Researcher: An aspartate on a helix marks this nanobody's site on MntR, a transcriptional regulator from Alphaproteobacteria.

The target sequence, possibly one domain of the protein, is: MKKTRFSSPKYFKLSKKQNANEILEDYVEAIEEISKDKKDVKNIDLSKYFGVSKATINKNIKRLIKAKLVTSEKYKSIHLTSNGKTLALDSNVRHEIVFKFLRKIGVPKKIAEEDSEGMEHHISSYTLKIMKSLI

The starting nanobody is: EVQLVESGGGLVQPGGSLTLSCAASGSIAGFNILAWYRQAPGKKRELVAGISQLEAANYMDSVKGRFTISRDNAKNSVYLQMNSLRAEDTAVYYCTAFRLPKGTGLAEQYWGQGTLVTVSS

Predicted complex (target, then binder):
Amino acid sequence: MKKTRFSSPKYFKLSKKQNANEILEDYVEAIEEISKDKKDVKNIDLSKYFGVSKATINKNIKRLIKAKLVTSEKYKSIHLTSNGKTLALDSNVRHEIVFKFLRKIGVPKKIAEEDSEGMEHHISSYTLKIMKSLI
Amino acid sequence: EVQLVESGGGLVQPGGSLTLSCAASGSIAGFNILAWYRQAPGKKRELVAGISQLEAANYMDSVKGRFTISRDNAKNSVYLQMNSLRAEDTAVYYCTAFRLPKGTGLAEQYWGQGTLVTVSS
Repeated sequence: MKKTRFSSPKYFKLSKKQNANEILEDYVEAIEEISKDKKDVKNIDLSKYFGVSKATINKNIKRLIKAKLVTSEKYKSIHLTSNGKTLALDSNVRHEIVFKFLRKIGVPKKIAEEDSEGMEHHISSYTLKIMKSLI
Repeated sequence: EVQLVESGGGLVQPGGSLTLSCAASGSIAGFNILAWYRQAPGKKRELVAGISQLEAANYMDSVKGRFTISRDNAKNSVYLQMNSLRAEDTAVYYCTAFRLPKGTGLAEQYWGQGTLVTVSS
């Protein structure tokens, strides 16, 4: 049995859905970061930050509103809700844990940064807790 | 579907302490955010404290240094330790749980019935 279940179409589809939630987490993190420097975060700020079209930003902002992670006001000012702020904090902690763990086991800084970005959304909270205890 | 039940409210003197508990009917490990809100008479419901799956905590400014939120996934419980209580802390306190279930993109939020905290001399 040399082929794994990861080669099947259903595992591909499940991974794609996880990436959709990853996008929402990235957005709340970006909104929090931009809000440190700007009073009002707008769609154009996110378009510049992510390097994507305004149509893509608008689509994802609608998802964030539906998930009650942001509110959008007149003139398209975007604000994190309490849940949005807490989720942004969690994403920052997750990145830090993975990066520090990779550094601890000997991964060079540049590679650790790249790998932590690729890994952080795909590691369970259980595993992250253990990783934290080892750094 | 999870049900949340708060306890530990009551009457306390200014400067006193209380521990609020919130027991969940099921696993809380999968909830992205657990939080305490409060609502004083004539006021809007406001966040008091929130805690993430990785135990990153967020507090309203007026309770920082006095209140501590914690979660115990093994006991399916959320706690709010309240120290140095003041009259303005008088409110009904609500436990809430929030998650983004994978694959749907729809948020789920559950609320408890609330427990009354009265701070009065």

How do they meet?

Modeller: All structures and binding effects here are computed, with no experimental measurement behind them. Numbering runs sequentially along each chain rather than following an antibody scheme.

That aspartate, D90, hydrogen-bonds to S52 and the L54 backbone in the binder's CDR2 loop. L54 also lies against target V93, R94, S125 and L128. CDR1 meets target N83 and T86, while CDR3 reaches target K66, A67, L69 and N83. This design is our first baseline.

Researcher: The first round combines S52->E and E55->V in CDR2 with L100->F in CDR3. What happens?

Modeller: They are predicted to impair binding greatly. No reliable pose emerges, so I can only infer from the old contacts. Glutamate would put a negative charge beside target D90, and valine cannot keep E55's salt bridge to target K129. No single swap can be blamed.

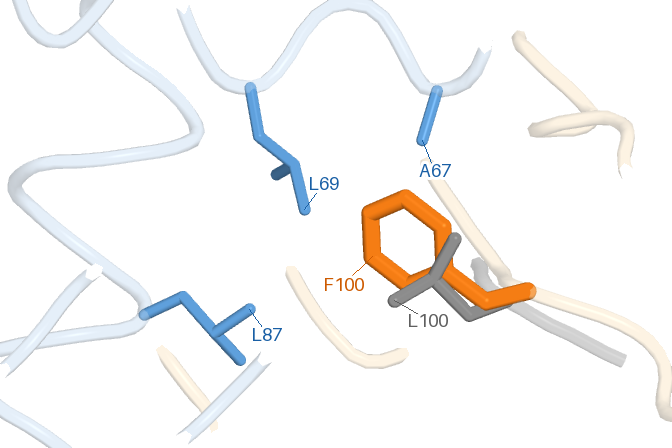
L100->F laid onto the earlier pose near target A67, L69 and L87, with the old side chain gray, the new one orange and target residues blue. The close-ups each come from a single predicted structure, whose polar contacts are dashed; the text counts only contacts that most of the models share.

Researcher: What about F98->M alone, in CDR3?

Modeller: It is a poorer predicted binder. Phenylalanine rests against target L69 and N83, whereas methionine only grazes L69. A broad, rigid ring probably fills this space better than a flexible chain.

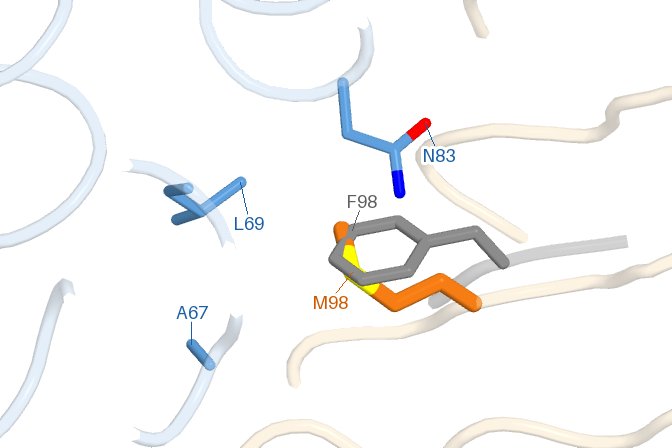
F98->M beside target A67, L69 and N83.

Researcher: And I51->S in CDR2, with G103->T and A107->F in CDR3?

Modeller: Predicted binding is about the same, so the baseline stays. Either residue at 51 skims target T86, T103 loses glycine's faint contacts, and F107 reaches target K68 as well as A67. Elsewhere, binder L100 and P101 gain packing, while S52 and L106 lose some and Q109 loses its hydrogen bond to target N83. Gains and losses may cancel.

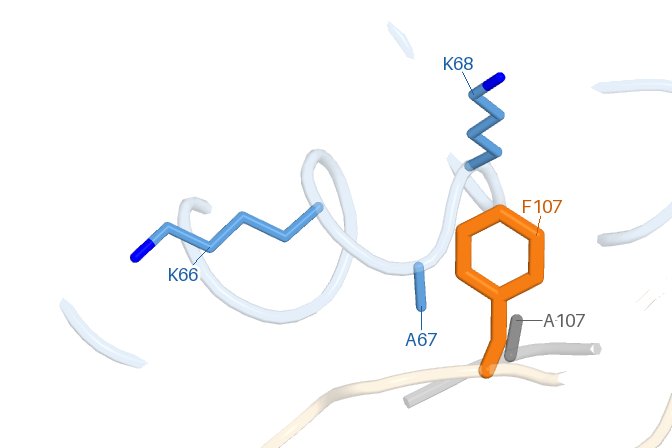
A107->F beside target K66, A67 and K68.

Researcher: How do E55->D, L100->V and G105->R fare?

Modeller: This round is predicted to weaken binding sharply, and its pose is uncertain. A shorter acid at 55 might miss target K129. In CDR3, L100 and G105 both sit lightly against target N21 and A67, and replacing them could reshape the loop.

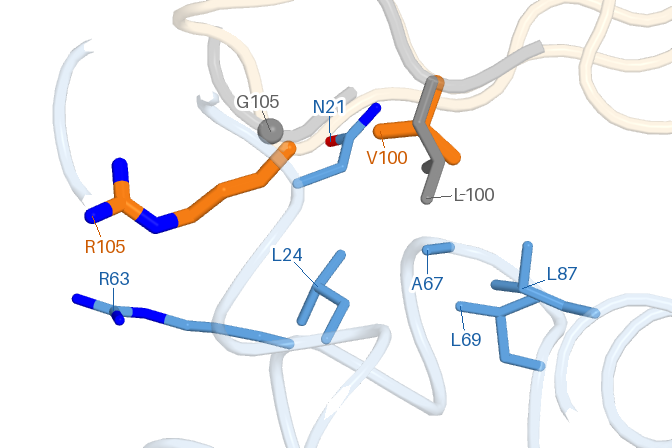
L100->V and G105->R near target N21, A67, L69 and L87.

Researcher: What does L100->T do by itself?

Modeller: It gives a far poorer predicted binder, with no dependable pose. Leucine only brushes target N21, A67, L69 and L87, so its contacts don't explain so large a loss. Perhaps the short, polar, beta-branched threonine fails to support the loop's shape.

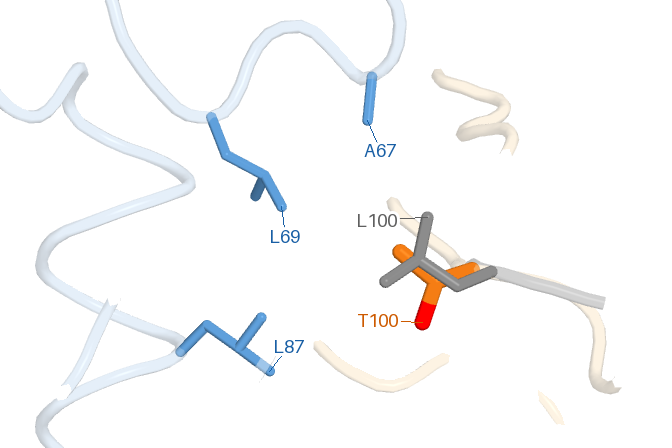
L100->T near target A67, L69 and L87.

Researcher: Suppose S52->R comes with P101->H and Q109->K in CDR3?

Modeller: Together they are predicted to impair binding severely, and the nanobody cannot be placed with confidence. S52 and Q109 hydrogen-bond to target D90 and N83 respectively, and longer, charged replacements may not fit. Losing the proline near target N21 could also loosen CDR3.

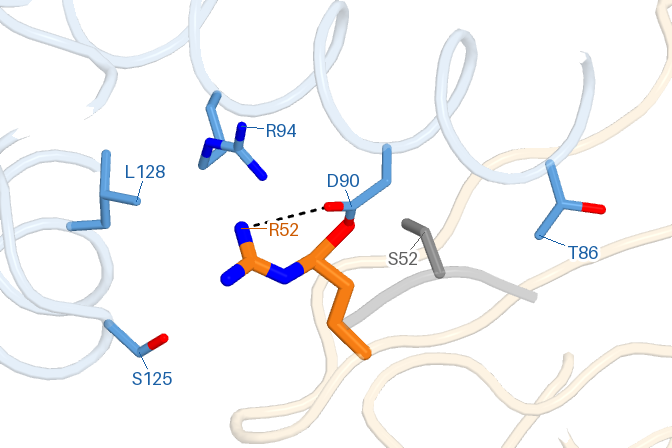
S52->R near target T86, D90 and R94.

Researcher: And the single swap A107->S?

Modeller: It is predicted to improve binding and becomes the baseline. Serine keeps alanine's contact with target A67 and adds a hydrogen bond to that residue's backbone. The likely lesson is that a small hydroxyl can find a main-chain partner even where the target's side chain is nonpolar.

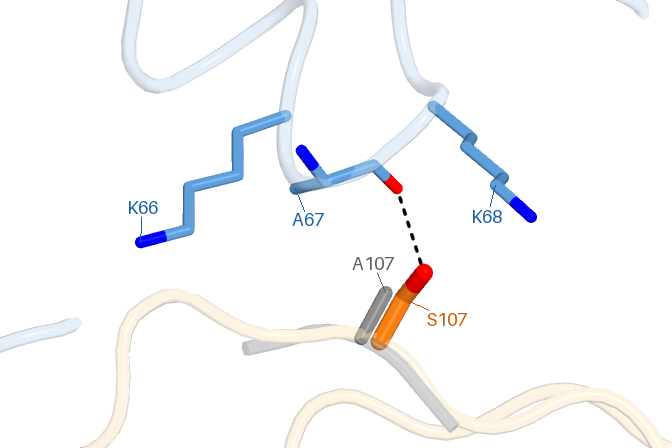
A107->S beside target K66, A67 and K68.

Researcher: What follows from G50->A and L54->P in CDR2, plus S107->I?

Modeller: The result is a much poorer predicted binder, without a trustworthy pose. Proline constrains the backbone and lacks an amide hydrogen, which could disrupt L54's bond to target D90. Isoleucine has no hydroxyl for target A67, and alanine adds bulk near target T86. Any of these could contribute.

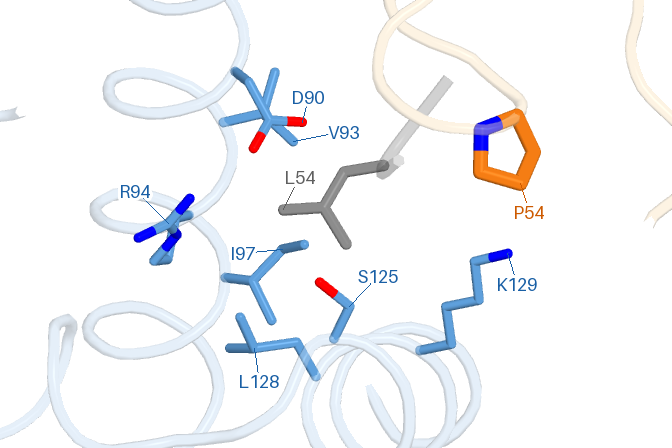
L54->P laid onto the earlier pose near target D90, V93, R94 and L128.

Researcher: How about S52->R and L54->K, with K102->S in CDR3?

Modeller: They are predicted to weaken binding greatly. The pose shifts, and R52 forms salt bridges with target E25 and D90 and a hydrogen bond to the target's L87 backbone. But K54 merely grazes target S125, giving up leucine's packing and backbone bond. Binder position 102 also leaves target Q18, and binder A56 leaves target L89. Attractive new charge pairs apparently cannot repay those losses.

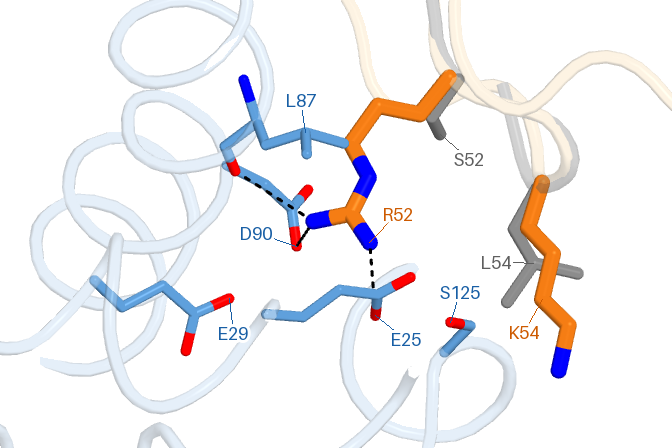
S52->R and L54->K near target E25, L87, D90 and S125, with the old binder laid onto the new pose.

Researcher: What of a round within CDR3: L100->M, K102->Y and Q109->N?

Modeller: That variant is a poorer predicted binder. M100 gains a backbone hydrogen bond to target N21 and settles against target L87. However, Y102 only brushes target Q18, where lysine packs, and N109 loses the bond to target N83, plausibly because it is one carbon shorter than glutamine.

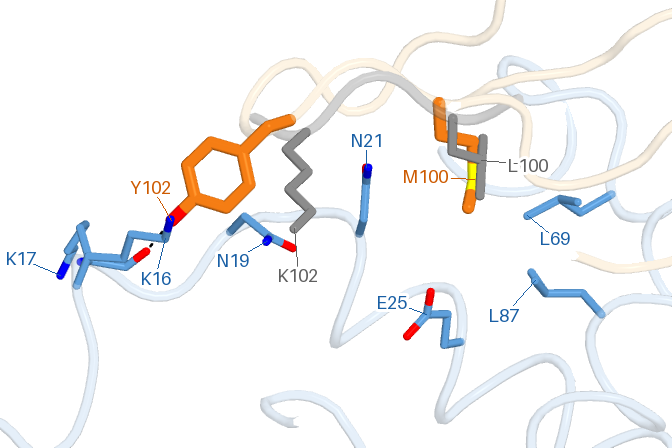
L100->M and K102->Y near target K17, N21, L69 and L87.

Researcher: And G50->L alone?

Modeller: This swap is predicted to impair binding heavily. Leucine presses against target T86, which glycine hardly reaches, and binder N32 and L100 gain contacts. Yet binder S52 and A56 lose their packing against target D90 and L89. I infer that the added bulk pushes CDR2 out of place.

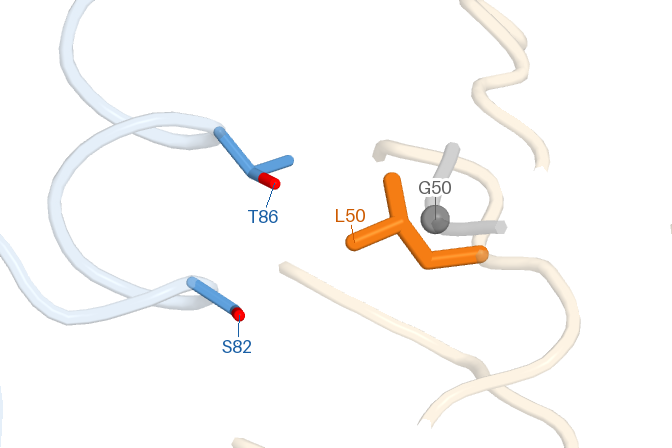
G50->L beside target S82 and T86.

Researcher: What happens with G30->N and I33->V in CDR1, and N58->L in CDR2?

Modeller: They are predicted to strengthen binding, and all three enter the baseline. Position 58 trades a hydrogen bond to target T86 for packing against target K85, while keeping target L89. Leucine plausibly suits both the other leucine and the lysine's hydrocarbon stem. V33 keeps target T86 but lets go of N83, and position 30 has no lasting contact either way. This round cannot divide the credit.

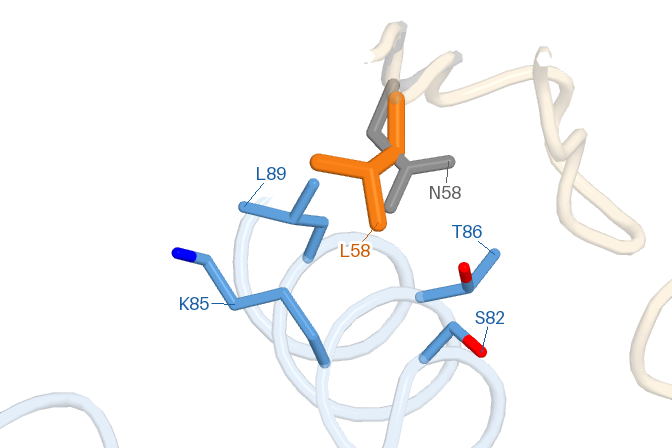
N58->L among target S82, K85, T86 and L89.

Researcher: What if N30->G restores the glycine?

Modeller: Predicted binding is essentially unchanged, and the baseline keeps N30. Neither residue holds a target contact. That suggests the preceding gain comes from V33, L58 or both.

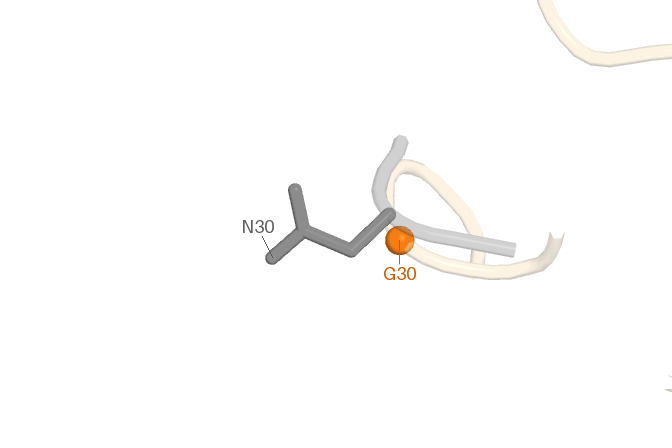
N30->G, with no target residue close enough to draw.

Researcher: How do V33->Y, L54->T and L100->I compare?

Modeller: They make a far poorer predicted binder. Y33 adds a hydrogen bond to target S82 and T54 adds one to target D90, but threonine loses leucine's reach to target R94 and L128. In this baseline L100 lies against target L24, with a backbone hydrogen bond to target N21 that I100 lacks. Binder L58 also loses target K85. Again, new polar contacts seem not to make up for what is displaced.

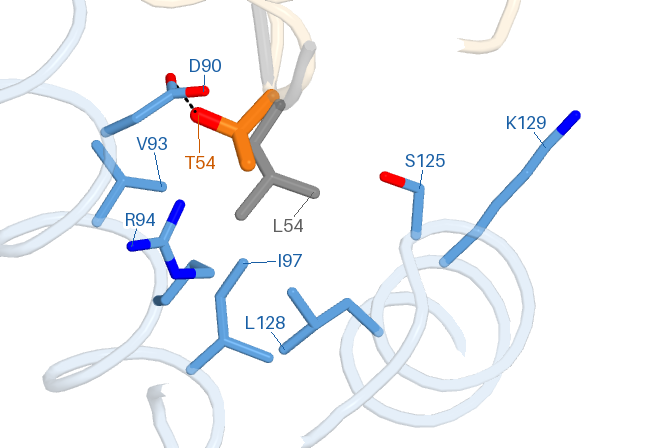
L54->T near target D90, V93, R94 and L128.

Researcher: What about one swap in each CDR: A29->S, Q53->I and Q109->E?

Modeller: They leave predicted binding about level and are not kept. Position 29 stays clear of the target, and 53 only skirts target D90 and S125. Glutamate preserves the hydrogen bond to target N83, consistent with its having glutamine's length and an accepting oxygen.

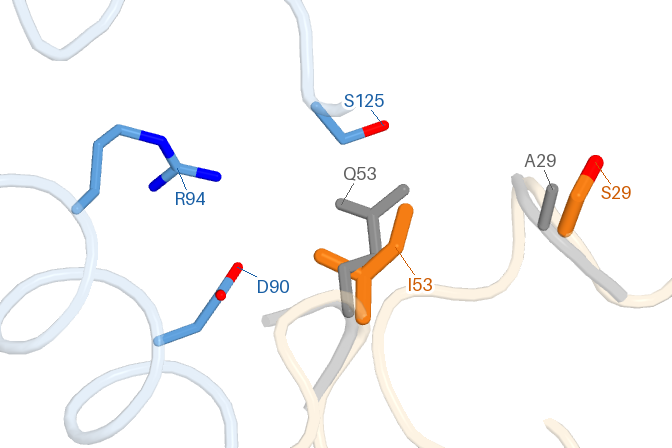
Q53->I and A29->S, with target D90, R94 and S125.

Researcher: And L58->T on its own?

Modeller: It is predicted to weaken binding. Leucine's packing against target K85 and L89 gives way to glancing contact with target T86 and L89. Because the swap is isolated, it supports the inference that a longer nonpolar side chain helps here.

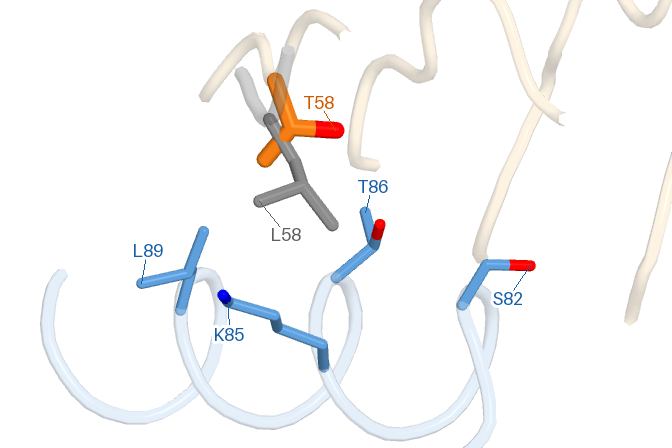
L58->T among target S82, K85, T86 and L89.

Researcher: What do L58->R, L100->Y and S107->R give?

Modeller: They give a poorer predicted binder. R58 hydrogen-bonds to target S82 but brings its positive charge close to target K85. Y100 packs broadly and bonds to target E25, in place of the backbone bond to target N21. R107 abandons target A67, and binder L47 and S52 lose packing. Repulsion and lost contacts may outweigh the additions.

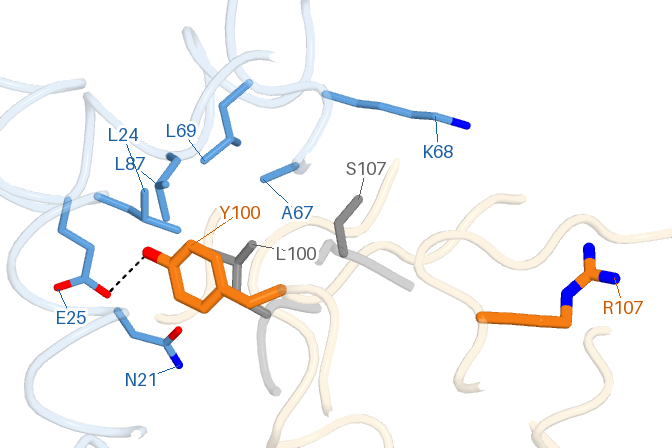
L100->Y and S107->R near target N21, L24, E25, A67 and L87.

Researcher: Which design comes out best overall?

Modeller: The baseline carrying G30->N, I33->V, N58->L and A107->S. It is a far better predicted binder than the start, and its interface is modelled with confidence.

Its sequence is: EVQLVESGGGLVQPGGSLTLSCAASGSIANFNVLAWYRQAPGKKRELVAGISQLEAALYMDSVKGRFTISRDNAKNSVYLQMNSLRAEDTAVYYCTAFRLPKGTGLSEQYWGQGTLVTVSS

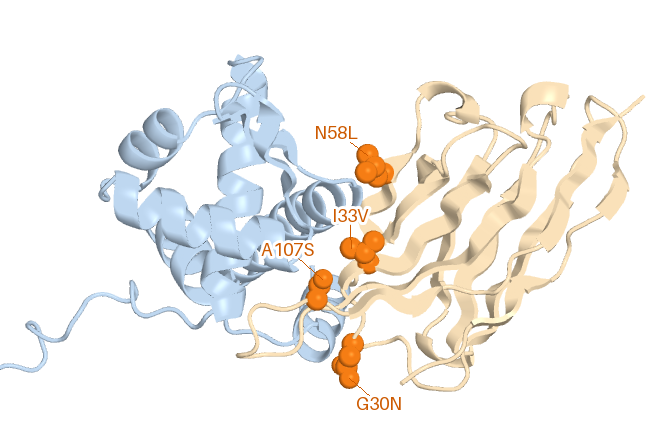
The whole final complex, with the target pale blue, the binder pale orange and side chains that differ from the start as orange spheres.

Researcher: So what does this target want from a binder?

Modeller: In CDR2, the predictions favor a small hydroxyl at 52 for target D90, and leucine at 54, bonding to D90 through its backbone and covering target V93, R94 and L128. They also favor glycine at 50 and leucine at 58, the latter against target K85 and L89. Binder V33, framework L47 and A56 add packing against target T86, S82 and L89 respectively.

In CDR3, they favor an aromatic ring at 98 against target L69 and N83, leucine at 100 beside target N21 and L24, and serine at 107 for the backbone of target A67. Binder L106 rests on target K66, and either glutamine or glutamate at 109 reaches target N83.

The single swaps argue against bulk at 50, methionine at 98 and threonine at 58 or 100. Less directly, the combined rounds argue against long charged residues at 52, replacing L54, or placing positive charge beside target K85. The predictions favor a new hydrogen bond when the existing packing survives around it.